# Shaping a nanobody against FliW

The starting design was a nanobody (VHH) that could not be placed with confidence anywhere on its target, the flagellar assembly factor FliW from Sulfurimonas denitrificans.

Target sequence: MKFDVCVPILGFENVKEVTLEKIDDAFMRMESSNDEHISFTLINPFALREYDFEIPDATQKLLEIDEKSNILILNIAIIQTPVEDTVVNFIGPMIFNTDNNKAAQLVLSESTKYGVAEKISLYLKK

Starting nanobody: QWQLVESGGGLVQAGGSLRLSCTASGFTVGSYIMGWYRQTAGNEREWVALILNEEFANYADSVKGRFTISRDNAKNTVYLQMNSLKPEDTAVYYCTAREQNRVKRPGYRYWGQGTPVTVSS

Backbone model:
């Protein structure tokens, strides 16, 4: 699936279009369409820990989100060896509107509760 | 109308085991991120376990290696197997379900009524 990046990924502002490819039910790969050296591993944060926030009205407008929209929320992960040392950015969730193929990074301004590189345990069977 | 119903709580000696069950009606557990939270008197609810599918589950550090979350899609039921129980595991245990693709409050969870667990020393 291809997505237009409407709100830039922090530190990667030149990435304007990404492809999203499923690895499994928990992980996806996000690759820049125009720079083969830029890719990210994404993970479903809601399966990892307690995690809750609201999407601001400004972000909802940019993504054209309403109550009927189909969205996907995934967070950037840095996979480690051993996998138990994997870190996840919980302050910068990626939001994908799968109805219109728009994407954004939402940076949580009230981030004292969440961290940019939180170590988590993962159970991986394959 | 849908609901979550927990069962299997009770009194158990330290070092013992219990299996909690959570049966869903009105929705399919396989379409939700299912989980368990617990609450002790005077404290906020504490996350215990979450399951995305049979290959992906995660646990709070305090229970890792002792508790196992699982699901049986045919019975529309989620389980929490609790082994090597300690007095500090004493709490009311709540089953939760998170709907995928929630827009307004992405982390919002539906809650069961809870099942009490007491671990005596």
């Amino acid at each position: 699936m291809k997505f237009d990046v409407c709100v830039p990924i922090l530190g990667f502002e030149n990435v304007k279009e990404v492809t999203l490819e499923k690895i499994d039910d928990a992980f996806m790969r996000m690759e820049s369409s125009n720079d083969e050296h830029i890719s990210f591993t994404l993970i479903n944060p809601f399966a990892l820990r307690e995690y809750d926030f609201e999407i601001p009205d400004a972000t909802q407008k940019l993504l054209e989100i309403d109550e009927k929209s189909n969205i996907l929320i995934l967070n950037i992960a840095i996979i480690q060896t051993p996998v138990e040392d994997t870190v996840v950015n919980f302050i910068g969730p990626m939001i994908f509107n799968t109805d219109n193929n728009k994407a954004a990074q939402l940076v949580l301004s009230e981030s004292t509760k969440y961290g940019v590189a939180e170590k988590i345990s993962l159970y991986l069977k394959k | 109308q849908w609901q979550l119903v927990e069962s299997g709580g009770g009194l158990v000696q330290a070092g013992g085991s219990l299996r909690l069950s959570c049966t869903a009606s009105g929705f399919t557990v396989g379409s939700y991120i299912m989980g368990w939270y617990r609450q002790t008197a005077g404290n906020e609810r504490e996350w215990v376990a979450l399951i995305l599918n049979e290959e992906f589950a995660n646990y709070a550090d305090s229970v890792k290696g002792r508790f196992t979350i699982s699901r049986d899609n045919a019975k529309n039921t989620v389980y929490l197997q609790m082994n090597s129980l300690k007095p500090e595991d004493t709490a009311v245990y709540y089953c939760t379900a998170r709907e995928q693709n929630r827009v307004k409050r992405p982390g919002y969870r539906y809650w069961g009524q809870g099942t009490p667990v007491t671990v005596s020393s």

All structures and mutational effects came from computation, and none was measured in an experiment. Each variant was built from and compared with the template, meaning the best design so far. Residues were numbered sequentially along each chain, without an antibody numbering scheme, and all mutations were in the binder.

## 1. E55R+R109K

E55R+R109K left predicted affinity about the same. In the variant's model, R55 in CDR2 formed a salt bridge with target D24, while K109 in CDR3 only grazed target D52. A plausible charge pair was not enough, and the starting design remained the template.

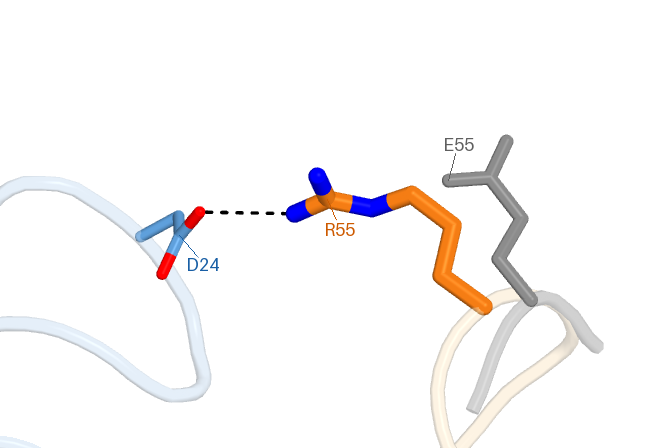
E55R near target D24, with the old binder laid onto the new pose, the old side chain gray, the new one orange and the target blue. Throughout, dashed lines are the polar contacts of just the one model drawn; the description keeps to bonds found in a majority of the models.

## 2. N101W

With N101W in CDR3, computed binding went up sharply. Where the asparagine design had no reliable pose, the tryptophan lay against target strand residues K22, M28, L72 and L74 and loop residues D25 and A26. Its broad ring probably anchored the binder by covering the greasy methionine and leucine side chains. This variant became the template.

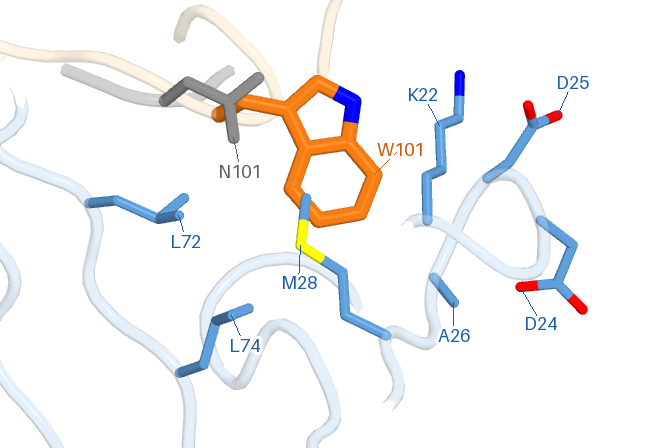
N101W in overlay, among target K22, D25, A26, M28, L72 and L74.

## 3. K104R+P106G

Predicted affinity was far lower for K104R+P106G, both in CDR3. In the template, K104 hydrogen-bonded to target N70 and the backbone of target K68, and P106 rested on target F53, I55 and I73. The variant had no dependable pose, and this pair alone could not show which mutation was responsible.

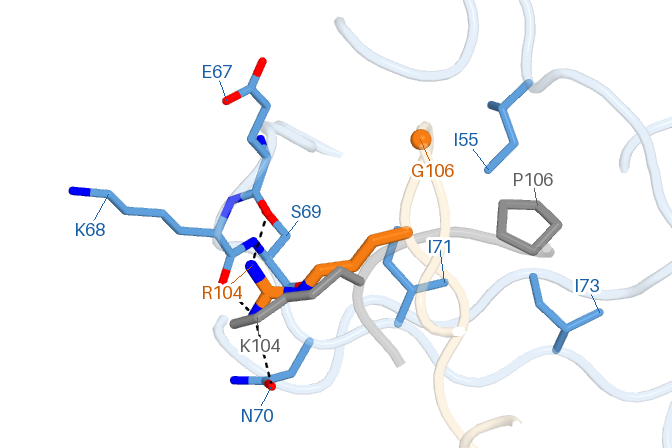
K104R+P106G beside target I55, K68, N70 and I73.

## 4. W101F+P106G

Computed binding went down steeply with W101F+P106G, and the binder's placement became uncertain. Phenylalanine offered a smaller ring to the target patch around M28, and glycine offered no side chain to the one around F53. Both hydrophobic contacts may have weakened together.

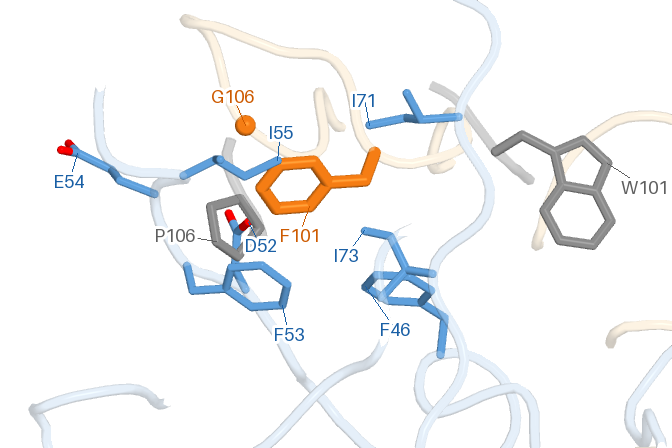
W101F+P106G in overlay, with target F46, F53, I55 and I73.

## 5. I33M

The CDR1 mutation I33M gave much lower predicted affinity. Isoleucine had sat against F46 and A47 in a target helix, whereas methionine yielded no trustworthy pose. Since both were hydrophobic, the compact, branched shape of isoleucine seemed to matter.

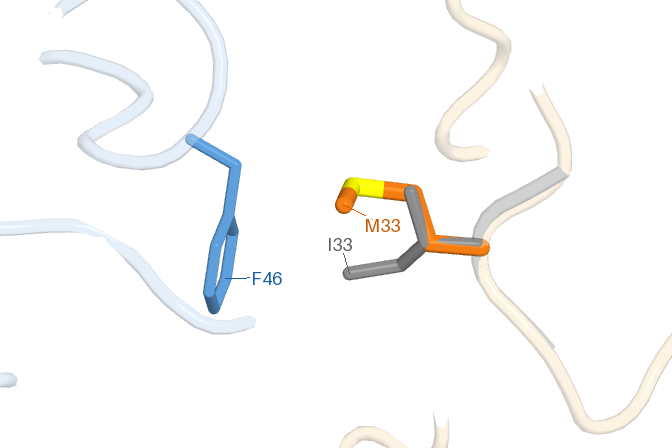
I33M in overlay, next to target F46.

## 6. E54Y+N58M+K104M

For E54Y+N58M+K104M, computed binding went far down. In CDR2, E54 had only brushed target K125, but N58 had hydrogen-bonded to the backbone of target L48 and leaned on target Y123. Methionines could not reproduce the hydrogen bonds of binder N58 and K104, a possible reason why no clear pose emerged.

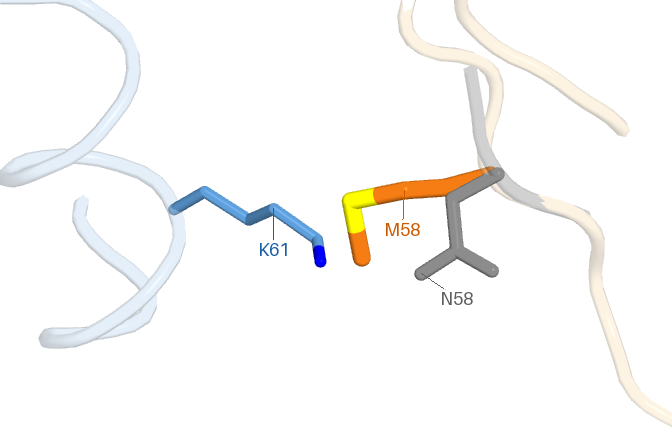
N58M in overlay, with target K61.

## 7. R98M

R98M in CDR3 made little difference to predicted affinity and was not kept. Methionine lay against target F46 as arginine had, suggesting that this contact used arginine's long hydrocarbon stem more than its charge. Elsewhere, contacts were traded: binder F56 reached target F27, for example, while binder L52 left target D25.

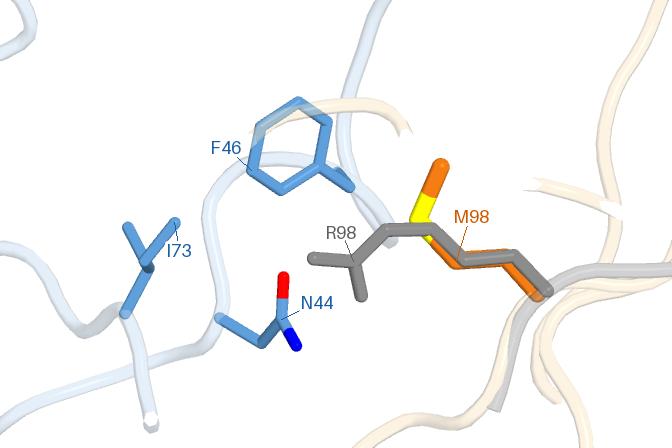
R98M beside target N44, F46 and I73.

## 8. R98L

R98L sent computed binding sharply down. Leucine still touched target F46, so the direct contact did not explain the drop. The backbone of binder G107 lost its hydrogen bond to target D52, hinting that a shorter, branched side chain disturbed CDR3 where flexible methionine had not. A new salt bridge from binder E54 to target K125 did not compensate.

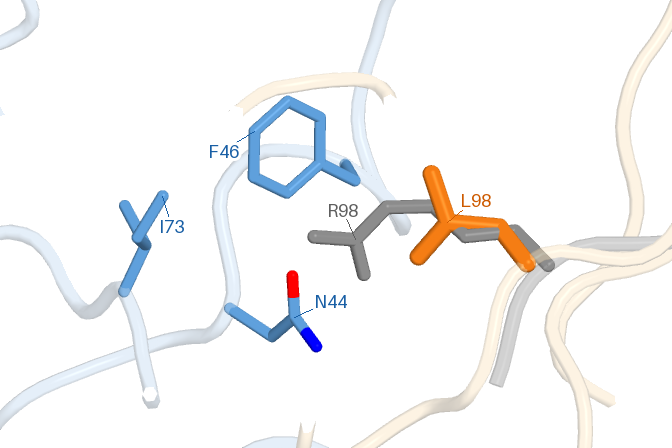
R98L beside target N44, F46 and I73.

## 9. P106G

On its own, P106G made predicted affinity far lower. The proline's contacts with target F53, I55 and I73 gave way to an unresolved pose. Proline probably supplied both a nonpolar surface and a stiff backbone, and glycine neither. This mutation could by itself have accounted for variants 3 and 4.

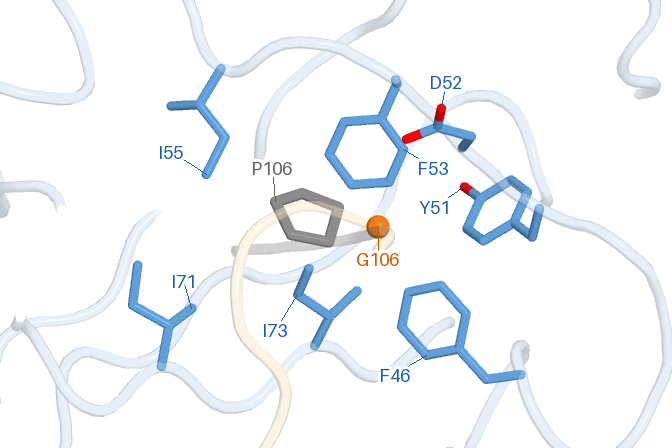
P106G facing target F53, I55, I71 and I73.

## 10. W101Y

Computed binding went down heavily with W101Y. Tyrosine still met target L72 and L74 and hydrogen-bonded to the backbone of target D25, but it no longer covered target K22, A26 or M28. The pose shifted, and binder I33 lost target A47. New hydrogen bonds apparently could not replace the fit of the larger ring.

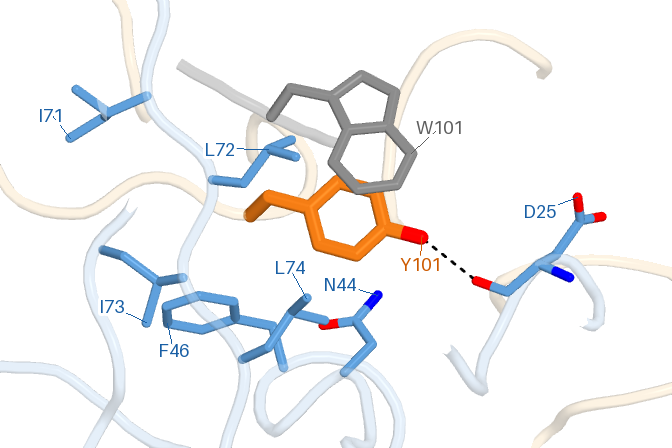
W101Y in overlay, with target D25, N44, L72, I73 and L74.

## 11. W101E+V103P+K104R

W101E+V103P+K104R had far lower predicted affinity, and no convincing pose. Glutamate put a charge where tryptophan had covered nonpolar side chains. Binder V103 had shared a backbone hydrogen bond with target strand residue I71, a pairing that proline, lacking an amide hydrogen, could disrupt. Either change might have been enough.

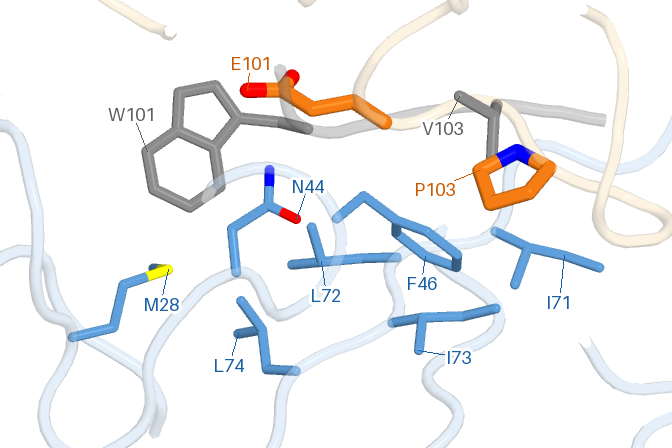
W101E and V103P near target M28, I71, L72 and L74.

## 12. N58L

Predicted affinity was much lower after N58L, and the binder could no longer be placed reliably. Leucine resembled asparagine in size but had no amide to bond with the backbone of target L48. That polar link therefore looked important in its own right.

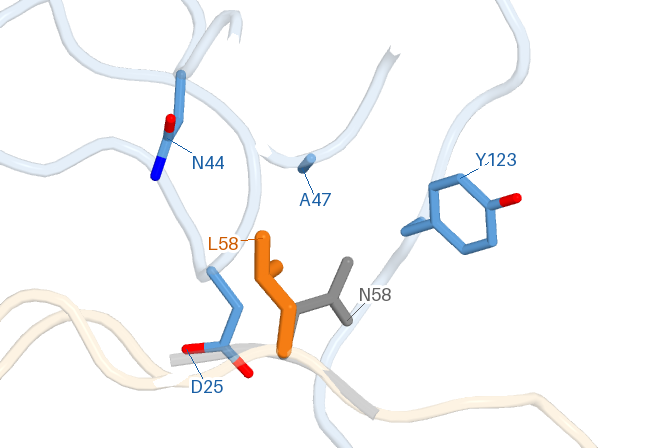
N58L in overlay, with target D25, N44, A47 and Y123.

## 13. F56I+K104R+P106L

F56I+K104R+P106L brought computed binding far down. In CDR2, F56 had spanned target A26, L48 and L124, while isoleucine reached only L124. Binder R104 and L106 kept their predecessors' partners. The missing aromatic ring was a plausible cause, though so was the loss of proline's rigidity.

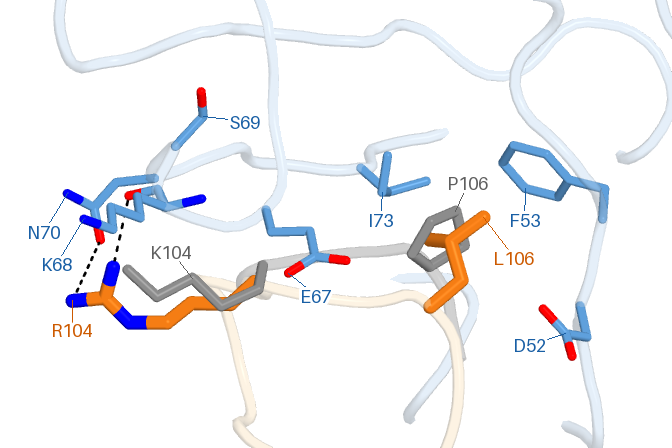
P106L and K104R beside target F53, K68, N70 and I73.

## 14. R102E+K104R

Predicted affinity was higher with R102E+K104R in CDR3, and this variant became the template. Binder position 102 stayed against target N70 and T98 but gave up a salt bridge to target D99. Binder R104 rested on target K68 in place of the lysine's hydrogen bonds. These contacts did not explain the gain, and neither mutation could be credited alone.

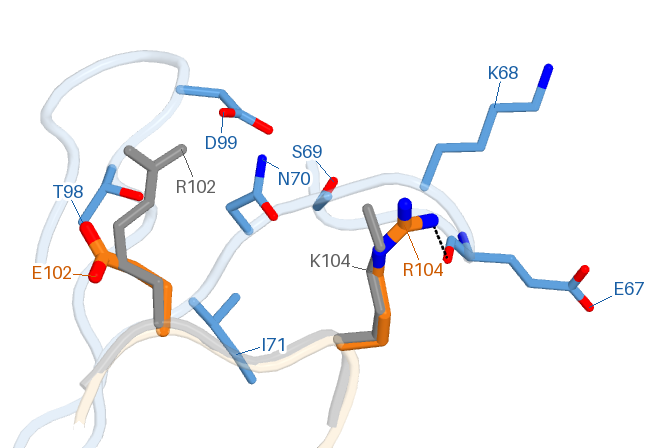
R102E+K104R near target K68, N70, T98 and D99.

## 15. Q100I+P106G

Against the new template, computed binding went down greatly with Q100I+P106G. In CDR3, I100 lost glutamine's hydrogen bond to the backbone of target D25 but kept its own backbone bond to target N44. Binder G106 merely skimmed target I71, and binder V103 and G107 lost their backbone bonds to the target. This supported the idea that proline held the neighbouring loop in place.

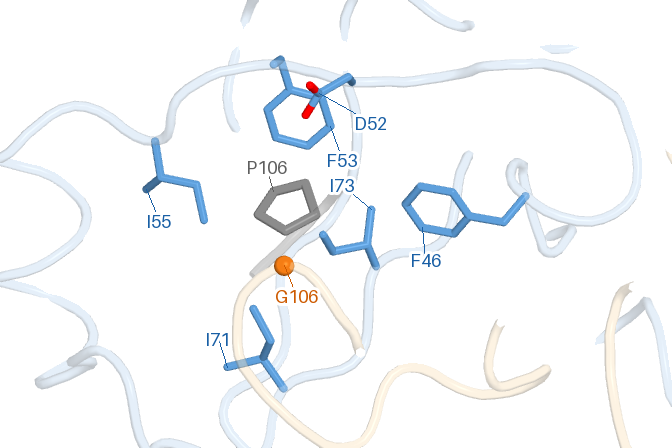
P106G with target D52, F53, I55, I71 and I73.

## 16. E55R+A57I+Q100I

E55R+A57I+Q100I gave slightly higher predicted affinity and was carried forward. In CDR2, A57 had hardly reached the target, whereas I57 lay against target K125 and formed a backbone hydrogen bond with it. Binder position 55 stayed at the margin, and I100 again kept only the bond to target N44. The closer fit at 57 was a plausible source of the small gain, though no variant isolated it.

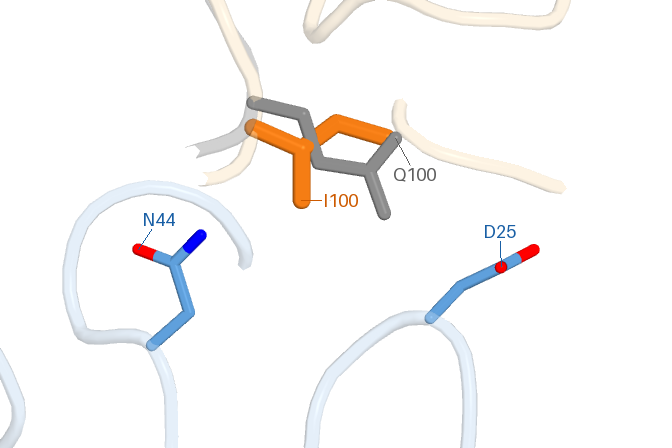
Q100I beside target D25 and N44.

## 17. R105V

Computed binding held roughly steady with R105V in CDR3, so the template was retained. Arginine had made only glancing contact with target I71 and I73, and valine just grazed I71. This side chain appeared to contribute little.

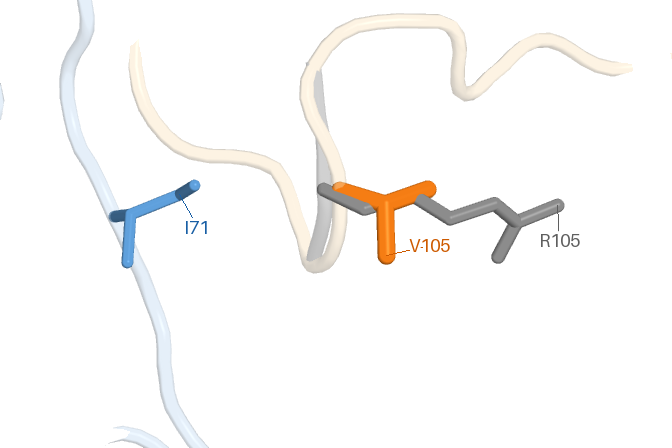
R105V next to target I71.

## The resulting design and what FliW favored

The best design was variant 16, which carried E55R+A57I+Q100I+N101W+R102E+K104R. It had a confidently modelled interface and far higher predicted affinity than the start.

Final sequence: QWQLVESGGGLVQAGGSLRLSCTASGFTVGSYIMGWYRQTAGNEREWVALILNERFINYADSVKGRFTISRDNAKNTVYLQMNSLKPEDTAVYYCTAREIWEVRRPGYRYWGQGTPVTVSS

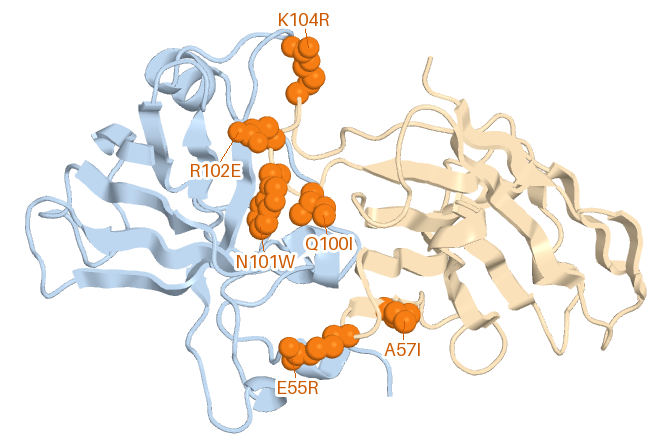
The whole final complex, with the target pale blue, the binder pale orange and side chains that differ from the start as orange spheres.

Above all, the predictions favored a binder with tryptophan at 101, over target M28, L72 and L74, and proline at 106, against target F53, I55 and I73. Around these anchors, the CDR3 backbone at 100, 103 and 107 hydrogen-bonded to target N44, I71 and D52, respectively. Along the target helix from F46 to L48, the models preferred isoleucine at binder position 33, asparagine at 58, a long, flexible side chain at 98 and, less certainly, an aromatic ring at 56.

Binder E102 with R104, and to a slight degree R55 with I57 and I100, were favored as groups, while position 105 tolerated valine. The changes to avoid, according to the predictions, were a smaller ring at 101, glycine at 106, a nonpolar residue at 58, methionine at 33 and leucine at 98. At these positions, shape and specific hydrogen bonds seemed to count for more than hydrophobicity alone.